Design review of a minibinder against a Brassica zinc-binding domain protein

The target was a reverse transcriptase zinc-binding domain-containing protein from Brassica, possibly a single domain of it. Its site was mostly helical, with aromatic and aliphatic side chains flanked by polar and basic ones.

Target sequence: MLLNRSPTRDRLLSWGLQTDPLCLLCNRENESRNHLFFSCTYSASVWNHFSIGLGINSPSASWDDVAHSLLSQSGSRHRNYLSIVTWQATIYDLWWERNDRLHRGNHRSPDLTIKKISSTIKNRISALTPENNPLASELIQLWFSLFPA

Starting binder, 93 residues: NDTLKEIIYYMLSAFEIMMKVLELLFKAGLIDEGVAYGDVGLFDFDEETDDALNSPDAEKLSPEEKKQLKKLKKEFKKNRKKAVKKMKDYLKN

Predicted starting complex, target first:
């Protein structure tokens, strides 16, 4: 619906996704946008960690269902902000893990990818506001309440 | 709601542009794997790629590739600025 009929659907098709038989992350199913984001066992491991903590509940792990769930959120504005930024960071790091495997043969576990995404989010919160801004403090406190340690 | 929809639109548009620029620069040998496949985020991208485009090695790019990259980076900055502004407005109410 919204994302199926929005410019974002067409733009994601230009990301150079492969139509090769096997996904580079899981080696079990064919690569596709819905598989890479987020039904792949690797991708689901990473995204479920964040979606569970953020309280994002979608009918399936498909691209459109997850994106619709983000648009339908009823949480606080701070949580909704973190949900969108985390969703984007997860897409970014899954895409680059897939490409790193393709071009360099490097393999990062889902746990390491989760840690990298978490670090990226904390850095983005800090970059939004200088040291004494209460917004950054509120966002980082919310993040640690949702993802302890 | 329409505000979240616009935020997502501009973030994905900026992300798609960023991916294209990084791909073009990497294939041309102007950035390494750490930049192309590493920790470059949507909000730190400009500085990493400005250095590549301003380097002597940028002569490896065809005139058409240079024009395309400059246009794409300009579009990226516009979309990122719109996404950031709408996110800040959303956080304020």
């Amino acid at each position: 619906m919204l994302l199926n009929r929005s410019p974002t659907r067409d733009r994601l098709l230009s990301w150079g996704l492969q139509t090769d038989p096997l996904c580079l992350l899981c080696n079990r199913e064919n690569e596709s946008r819905n598989h890479l984001f987020f039904s792949c066992t690797y991708s689901a491991s990473v995204w479920n960690h964040f979606s569970i903590g953020l309280g994002i509940n979608s009918p399936s792990a498909s691209w459109d269902d997850v994106a619709h769930s983000l648009l339908s959120q009823s949480g606080s504005r701070h949580r909704n902000y973190l949900s969108i930024v985390t969703w984007q960071a997860t897409i970014y790091d899954l895409w680059w893990e897939r490409n790193d495997r393709l071009h360099r043969g490097n393999h990062r576990s889902p746990d390491l990818t989760i840690k990298k995404i978490s670090s990226t989010i904390k850095n983005r919160i800090s970059a939004l506001t200088p040291e004494n801004n209460p917004l950054a403090s509120e966002l980082i406190q919310l993040w640690f309440s949702l993802f302890p340690a | 709601n329409d505000t979240l929809k616009e935020i997502i639109y501009y973030m994905l548009s900026a992300f798609e542009i960023m991916m294209k620029v990084l791909e073009l620069l990497f294939k041309a040998g102007l950035i390494d794997e750490g930049v192309a496949y590493g920790d470059v985020g949507l909000f730190d991208f400009d500085e990493e790629t400005d250095d590549a485009l301003n380097s002597p090695d940028a002569e490896k790019l065809s005139p058409e590739e240079k024009k395309q990259l400059k246009k794409l980076k300009k579009e990226f900055k516009k979309n990122r600025k719109k996404a950031v502004k709408k996110m800040k407005d959303y956080l304020k109410n």

All structures and changes in binding were predicted, and none was measured. Each trial made swaps in the best binder so far, called the reference.

In the first trial, the binder carrying E23D+Y37P+V40I was predicted to far outperform the start, and it became the reference. Loop residues 37 and 40 gave up their contacts, including a backbone hydrogen bond to the target's Tyr92, while Asp23 only grazed the target. The binder shifted, bringing its Met19 and Leu22 against the target's Trp95. This reseating of helix 1 may explain the gain, though no single swap could be credited.

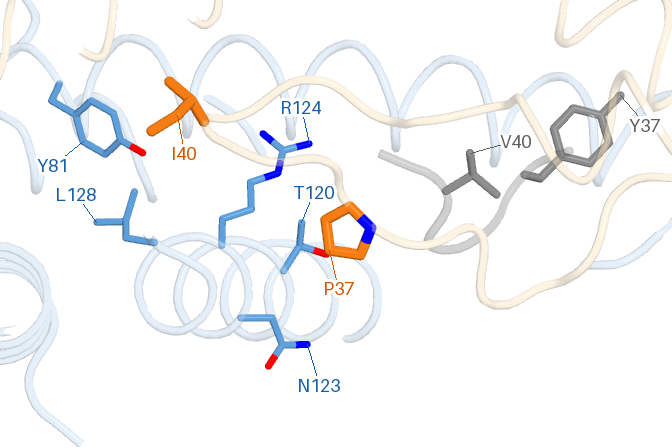
Y37P and V40I near target Tyr81, Thr120 and Arg124, with the old binder laid onto the new pose, old side chains gray, new ones orange and target residues blue. Each close-up shows one of several predicted models, with close polar atoms joined by dashes; the text counts only contacts that most of the models share.

The L4K+M87L variant's predicted grip was tighter, and both swaps were kept. Leu4, in helix 1, had hardly reached the target. Lys4 lay against the target's Leu71 and Ile84 and hydrogen-bonded to Asn80 and the backbone of Leu70, Leu71 and Gln73, a good use of a greasy stem with a charged tip. Leu87 simply took over methionine's contact with target Tyr81, making lysine the likelier contributor.

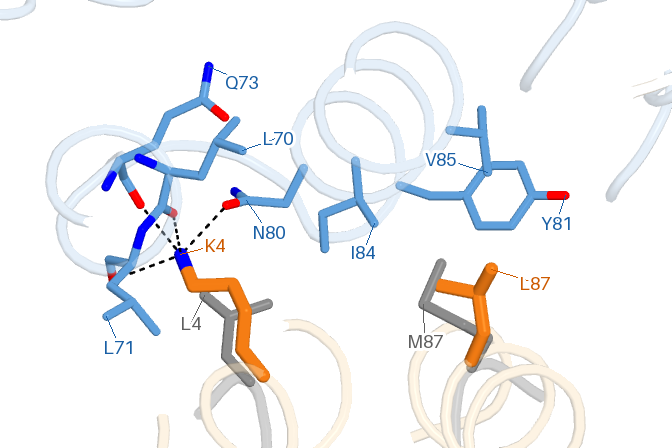
L4K and M87L with target Leu70, Leu71, Gln73, Asn80, Tyr81 and Ile84.

F43E, built from that reference, was predicted to be the weaker binder and was dropped. Phe43, in helix 2, had rested on the target's Arg124, whereas glutamate found no lasting partner. Despite the opposite charges, this arginine apparently served better as a packing surface.

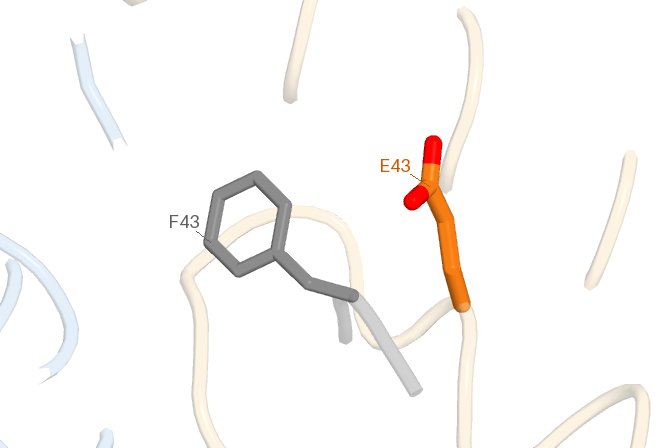
F43E, with the old binder laid onto the new pose and no target residue close enough to draw.

K5R+M11D+F26H was predicted to weaken binding sharply and was discarded. Of these helix 1 swaps, Arg5 kept the contact with target Leu71, and Asp11 traded packing on Ile84 and Trp87 for a hydrogen bond to Gln88. Phe26 had spanned the target's Trp96, Asn99, Asp100, His103 and Arg104, but histidine retained only His103, and the pose moved. Lost hydrophobic cover at either position could have been responsible.

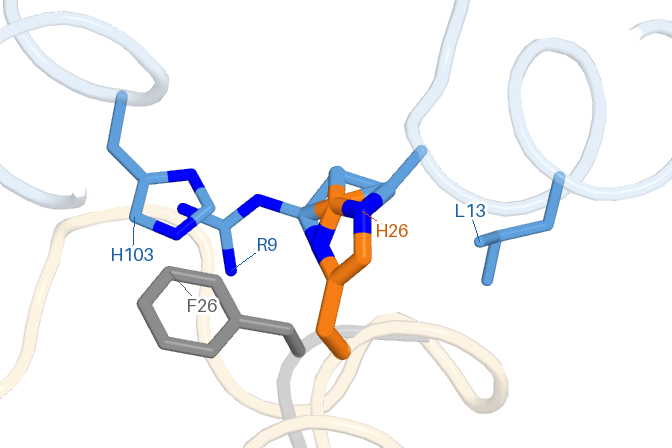
F26H with target Arg9, Leu13 and His103, the old binder laid onto the new pose.

The binder carrying K4L+I40V, a pair of reversions, fell far short of the reference in predicted binding. Val40 regained its backbone bond to the target's Tyr92, but Leu4 could make none of lysine's hydrogen bonds, the more evident cost. The reference stood.

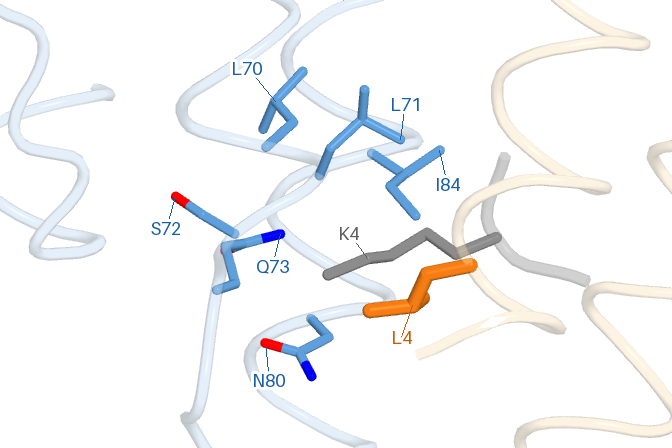
K4L beside target Leu70 to Gln73, Asn80 and Ile84.

With F15L, the modelled grip was tighter, and the swap was carried forward. In the middle of helix 1, Phe15 had touched the target's Trp63, Trp87, Gln88 and Ile91, and leucine kept just the last two. Elsewhere, binder Asp23 reached target Pro7, and the backbone of binder Gly38 bonded to target Lys116. The smaller side chain may have let the helix settle better, but its own contacts did not explain the gain.

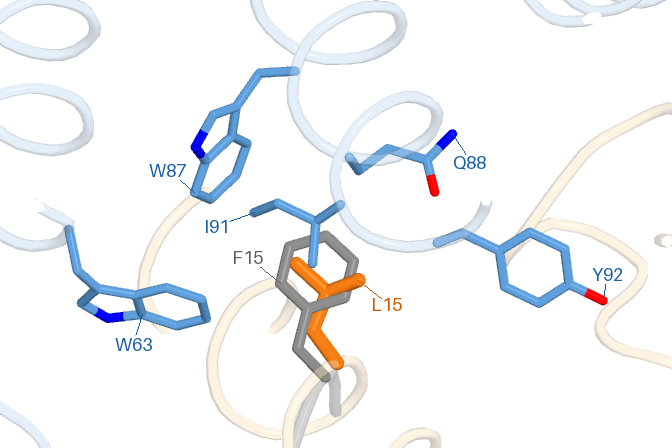
F15L among target Trp63, Trp87, Gln88, Ile91 and Tyr92.

E16Q+D46S+L91F gave a weaker predicted binder and was set aside. Glu16, in helix 1, had formed a salt bridge to the target's Arg33 and hydrogen bonds to Arg5 and Ser6, all lost with neutral glutamine. Position 46 had no steady contact either way. In helix 4, Phe91 gained packing on target Arg77 and His78 but left Leu139. The pose shifted, and the missing charge was one plausible cause of the decline.

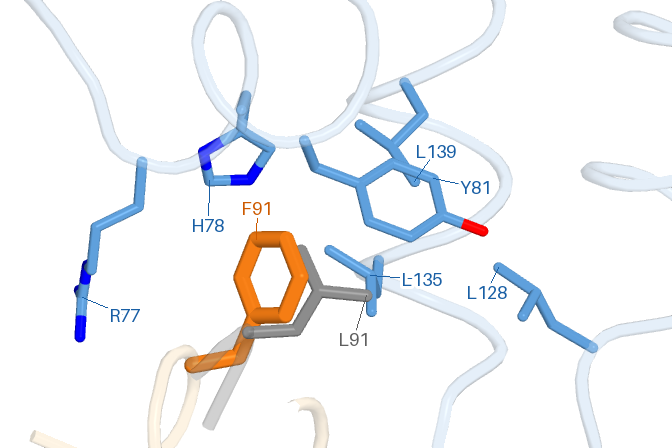
L91F with target Arg77, His78, Tyr81, Leu135 and Leu139.

F26Q+D32Y was computed to weaken binding and was not kept. Gln26 hydrogen-bonded to the target's Asn99 and the Trp96 backbone, but lost the ring's contacts with Asp100, His103 and Arg104. In the loop, Tyr32 replaced a backbone bond to target Arg104 with packing. The new polar bonds seemingly did not make up for these losses.

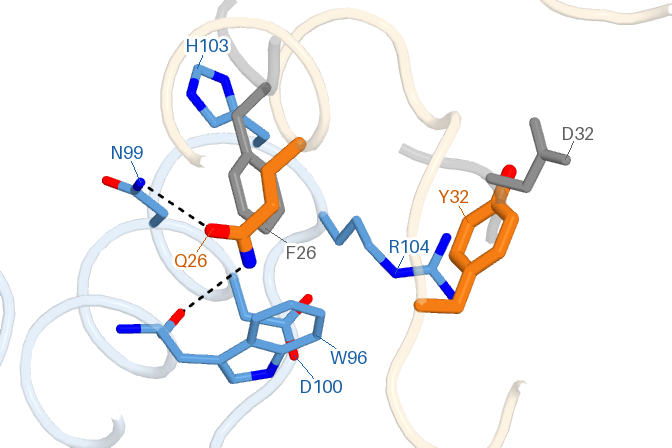
F26Q and D32Y with target Trp96, Asn99, Asp100, His103 and Arg104.

The binder carrying T3E+M11Q was predicted to outperform the reference and replaced it. Thr3 had been idle near the start of helix 1, while Glu3 formed a salt bridge with the target's Arg77. Gln11 left target Trp87 but added a hydrogen bond to its packing on Gln88. The pose shifted too, bringing binder Leu15 and Leu22 onto target Tyr92. Asp11 had also bonded to Gln88 in a losing variant, so that bond alone did not ensure a gain.

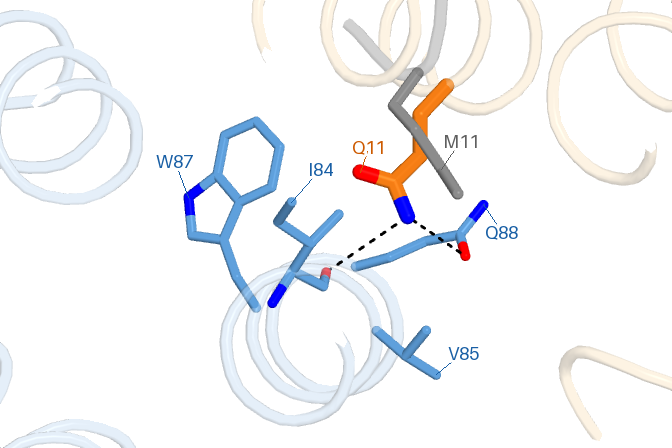
M11Q with target Ile84, Val85, Trp87 and Gln88.

The predicted grip of D32Y+Y90Q was far looser, and the pair was rejected. Binder Asp32 had leaned on the target's Arg104, and Tyr90, in helix 4, on Arg77 and Asn80. The variant could not be placed reliably, leaving no new contacts to interpret. Tyr32 had earlier allowed a bound pose, which cast some suspicion on the loss of the ring at 90.

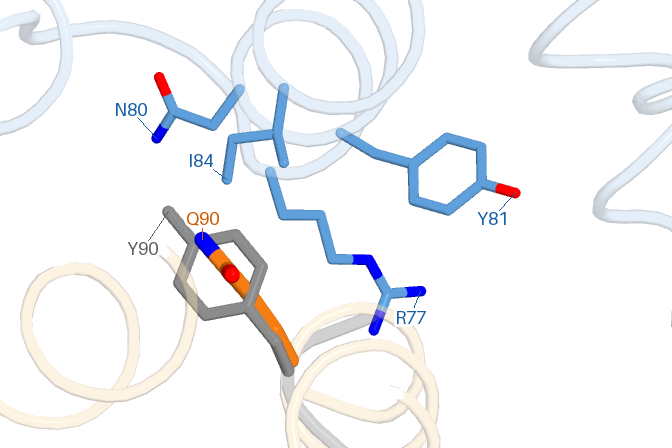
Y90Q with target Arg77, Asn80, Tyr81 and Ile84.

L22W+I40F+Y90F produced a much weaker predicted binder and was dropped. Phe90 preserved tyrosine's contacts and added target Tyr81. Trp22, however, lost leucine's hold on the target's Tyr92, and Phe40 lost the backbone bond to Tyr92 and the packing on Trp96 that Ile40 had by then acquired. The pose moved, suggesting that this aromatic patch had little room for bulkier partners.

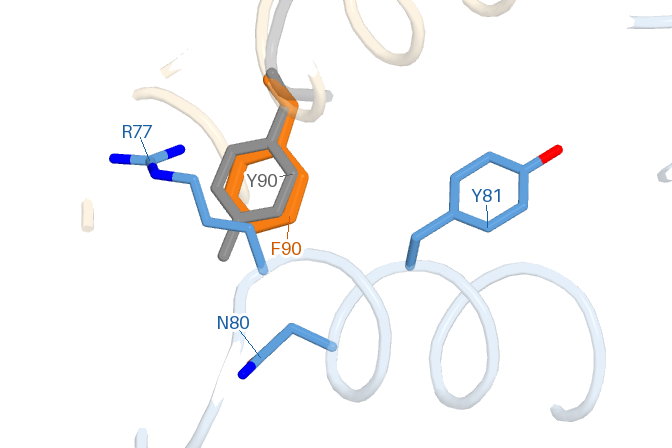
Y90F with target Arg77, Asn80 and Tyr81.

V84F was predicted to leave binding about unchanged, so the reference stayed. In helix 4, valine had only brushed the target's Arg124, and phenylalanine packed against it. The added contact brought no clear benefit, perhaps because binder Phe43 already covered that arginine.

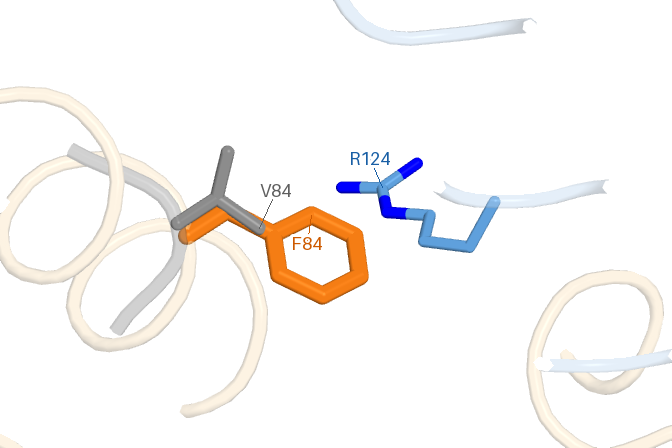
V84F beside target Arg124.

The binder carrying K4P+V84A+N93Q trailed the reference badly in predicted binding and was discarded. Pro4, with neither lysine's reach nor its amine, lost every hydrogen bond and scarcely met the target's Leu71. Ala84 made no steady contact, while terminal Gln93 gained a hold on target Arg77. The pose shifted and the binder's Glu3 lost its salt bridge, suggesting that the start of helix 1 had come loose.

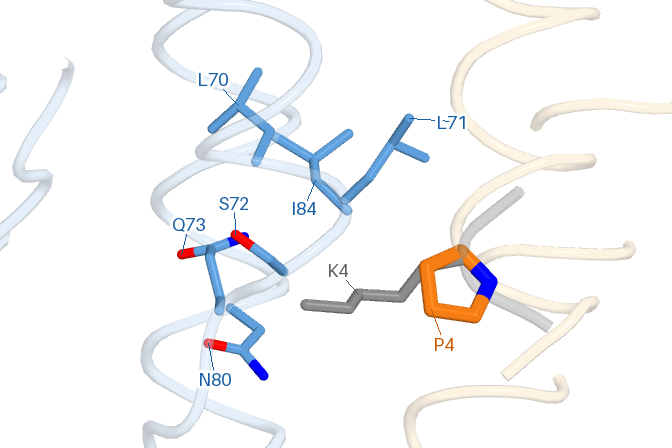
K4P beside target Leu70 to Gln73, Asn80 and Ile84.

The modelled grip of F26Y+I31Y+F45M was far looser, and none of the three was kept. Tyr26 held only the target's His103, loop residue Tyr31 kept Trp96 but lost Arg104, and Met45, in helix 2, gave up Tyr92. Each swap shed contacts, so the blame could not be divided, but even an added hydroxyl at 26 did not look harmless.

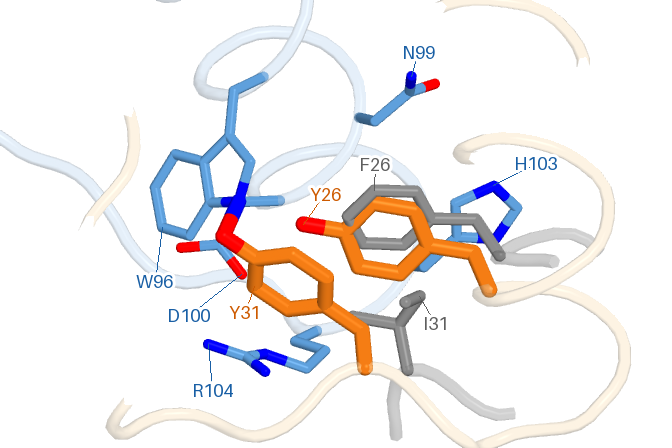
F26Y and I31Y with target Trp96, Asn99, Asp100, His103 and Arg104.

K4L+D32P was the weaker binder by prediction and left the reference in place. Leu4 kept only the target's Leu71, again losing the hydrogen bonds. Pro32 made a backbone bond to target Arg104, but binder Asp39, in the same loop, lost its salt bridges to target Arg108 and Lys116. Either loss could have mattered.

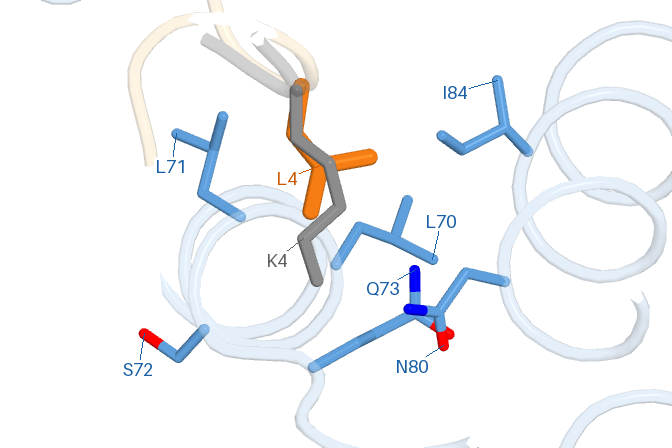
K4L with target Leu70 to Gln73, Asn80 and Ile84.

K27E+F43E was predicted to weaken binding greatly and was rejected. In helix 1, Lys27 had lain against the target's His103, while Glu27 met Trp15 in a shifted pose. Glu43 again found no partner, forfeiting phenylalanine's packing on target Val85, Thr120 and Arg124. The drop exceeded that for F43E alone, hinting at a cost from K27E, although the references differed.

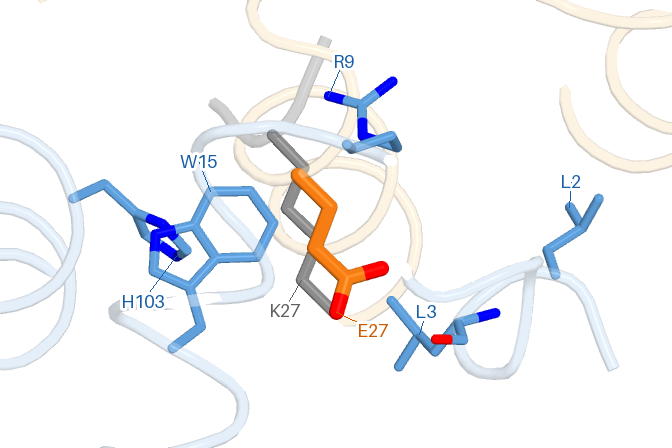
K27E with target Leu2, Leu3, Arg9, Trp15 and His103, the old binder laid onto the new pose.

The best design therefore carried T3E+L4K+M11Q+F15L+E23D+Y37P+V40I+M87L. Its interface was confidently modelled, and it was predicted to bind far better than the start.

Final sequence: NDEKKEIIYYQLSALEIMMKVLDLLFKAGLIDEGVAPGDIGLFDFDEETDDALNSPDAEKLSPEEKKQLKKLKKEFKKNRKKAVKKLKDYLKN

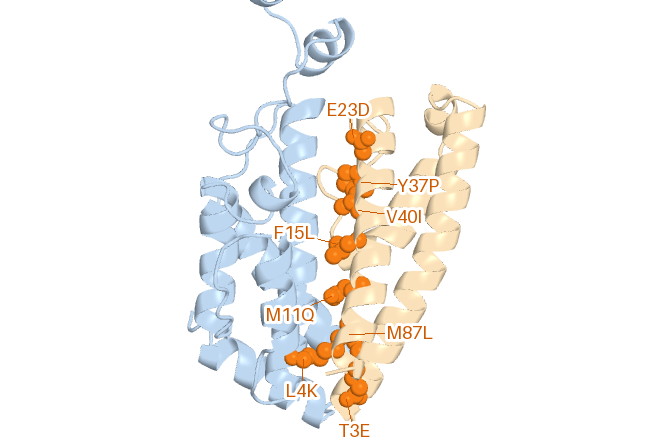
The whole final complex, target pale blue and binder pale orange, with side chains that differ from the start as orange spheres.

The predictions favored a helix 1 anchored by polar groups at its start and hydrophobic along its length. Binder Lys4 bonded to the target backbone around Leu71, and all variants replacing it lost ground. Glu3 and Gln11, which arrived together, matched target Arg77 and Gln88. Leucine beat phenylalanine at 15, while binder Leu12, Met19 and Leu22 covered the target's Trp87, Trp95 and Tyr92. Phe26 spanned the patch from target Trp96 to Arg104, which histidine, glutamine and tyrosine did not reproduce.

Beyond that helix, the favored binder had aliphatic Ile31 and Ile40 on target Trp96, acidic Asp39 near Arg108 and Lys116, Phe43 on Arg124, and an aromatic residue at 90 beside Arg77. The predictions argued directly against glutamate at 43 and showed no reward for a ring at 84. Less certainly, since those swaps came in groups, they argued against bulky aromatics at 22, 31 and 40 and against neutralizing Glu16.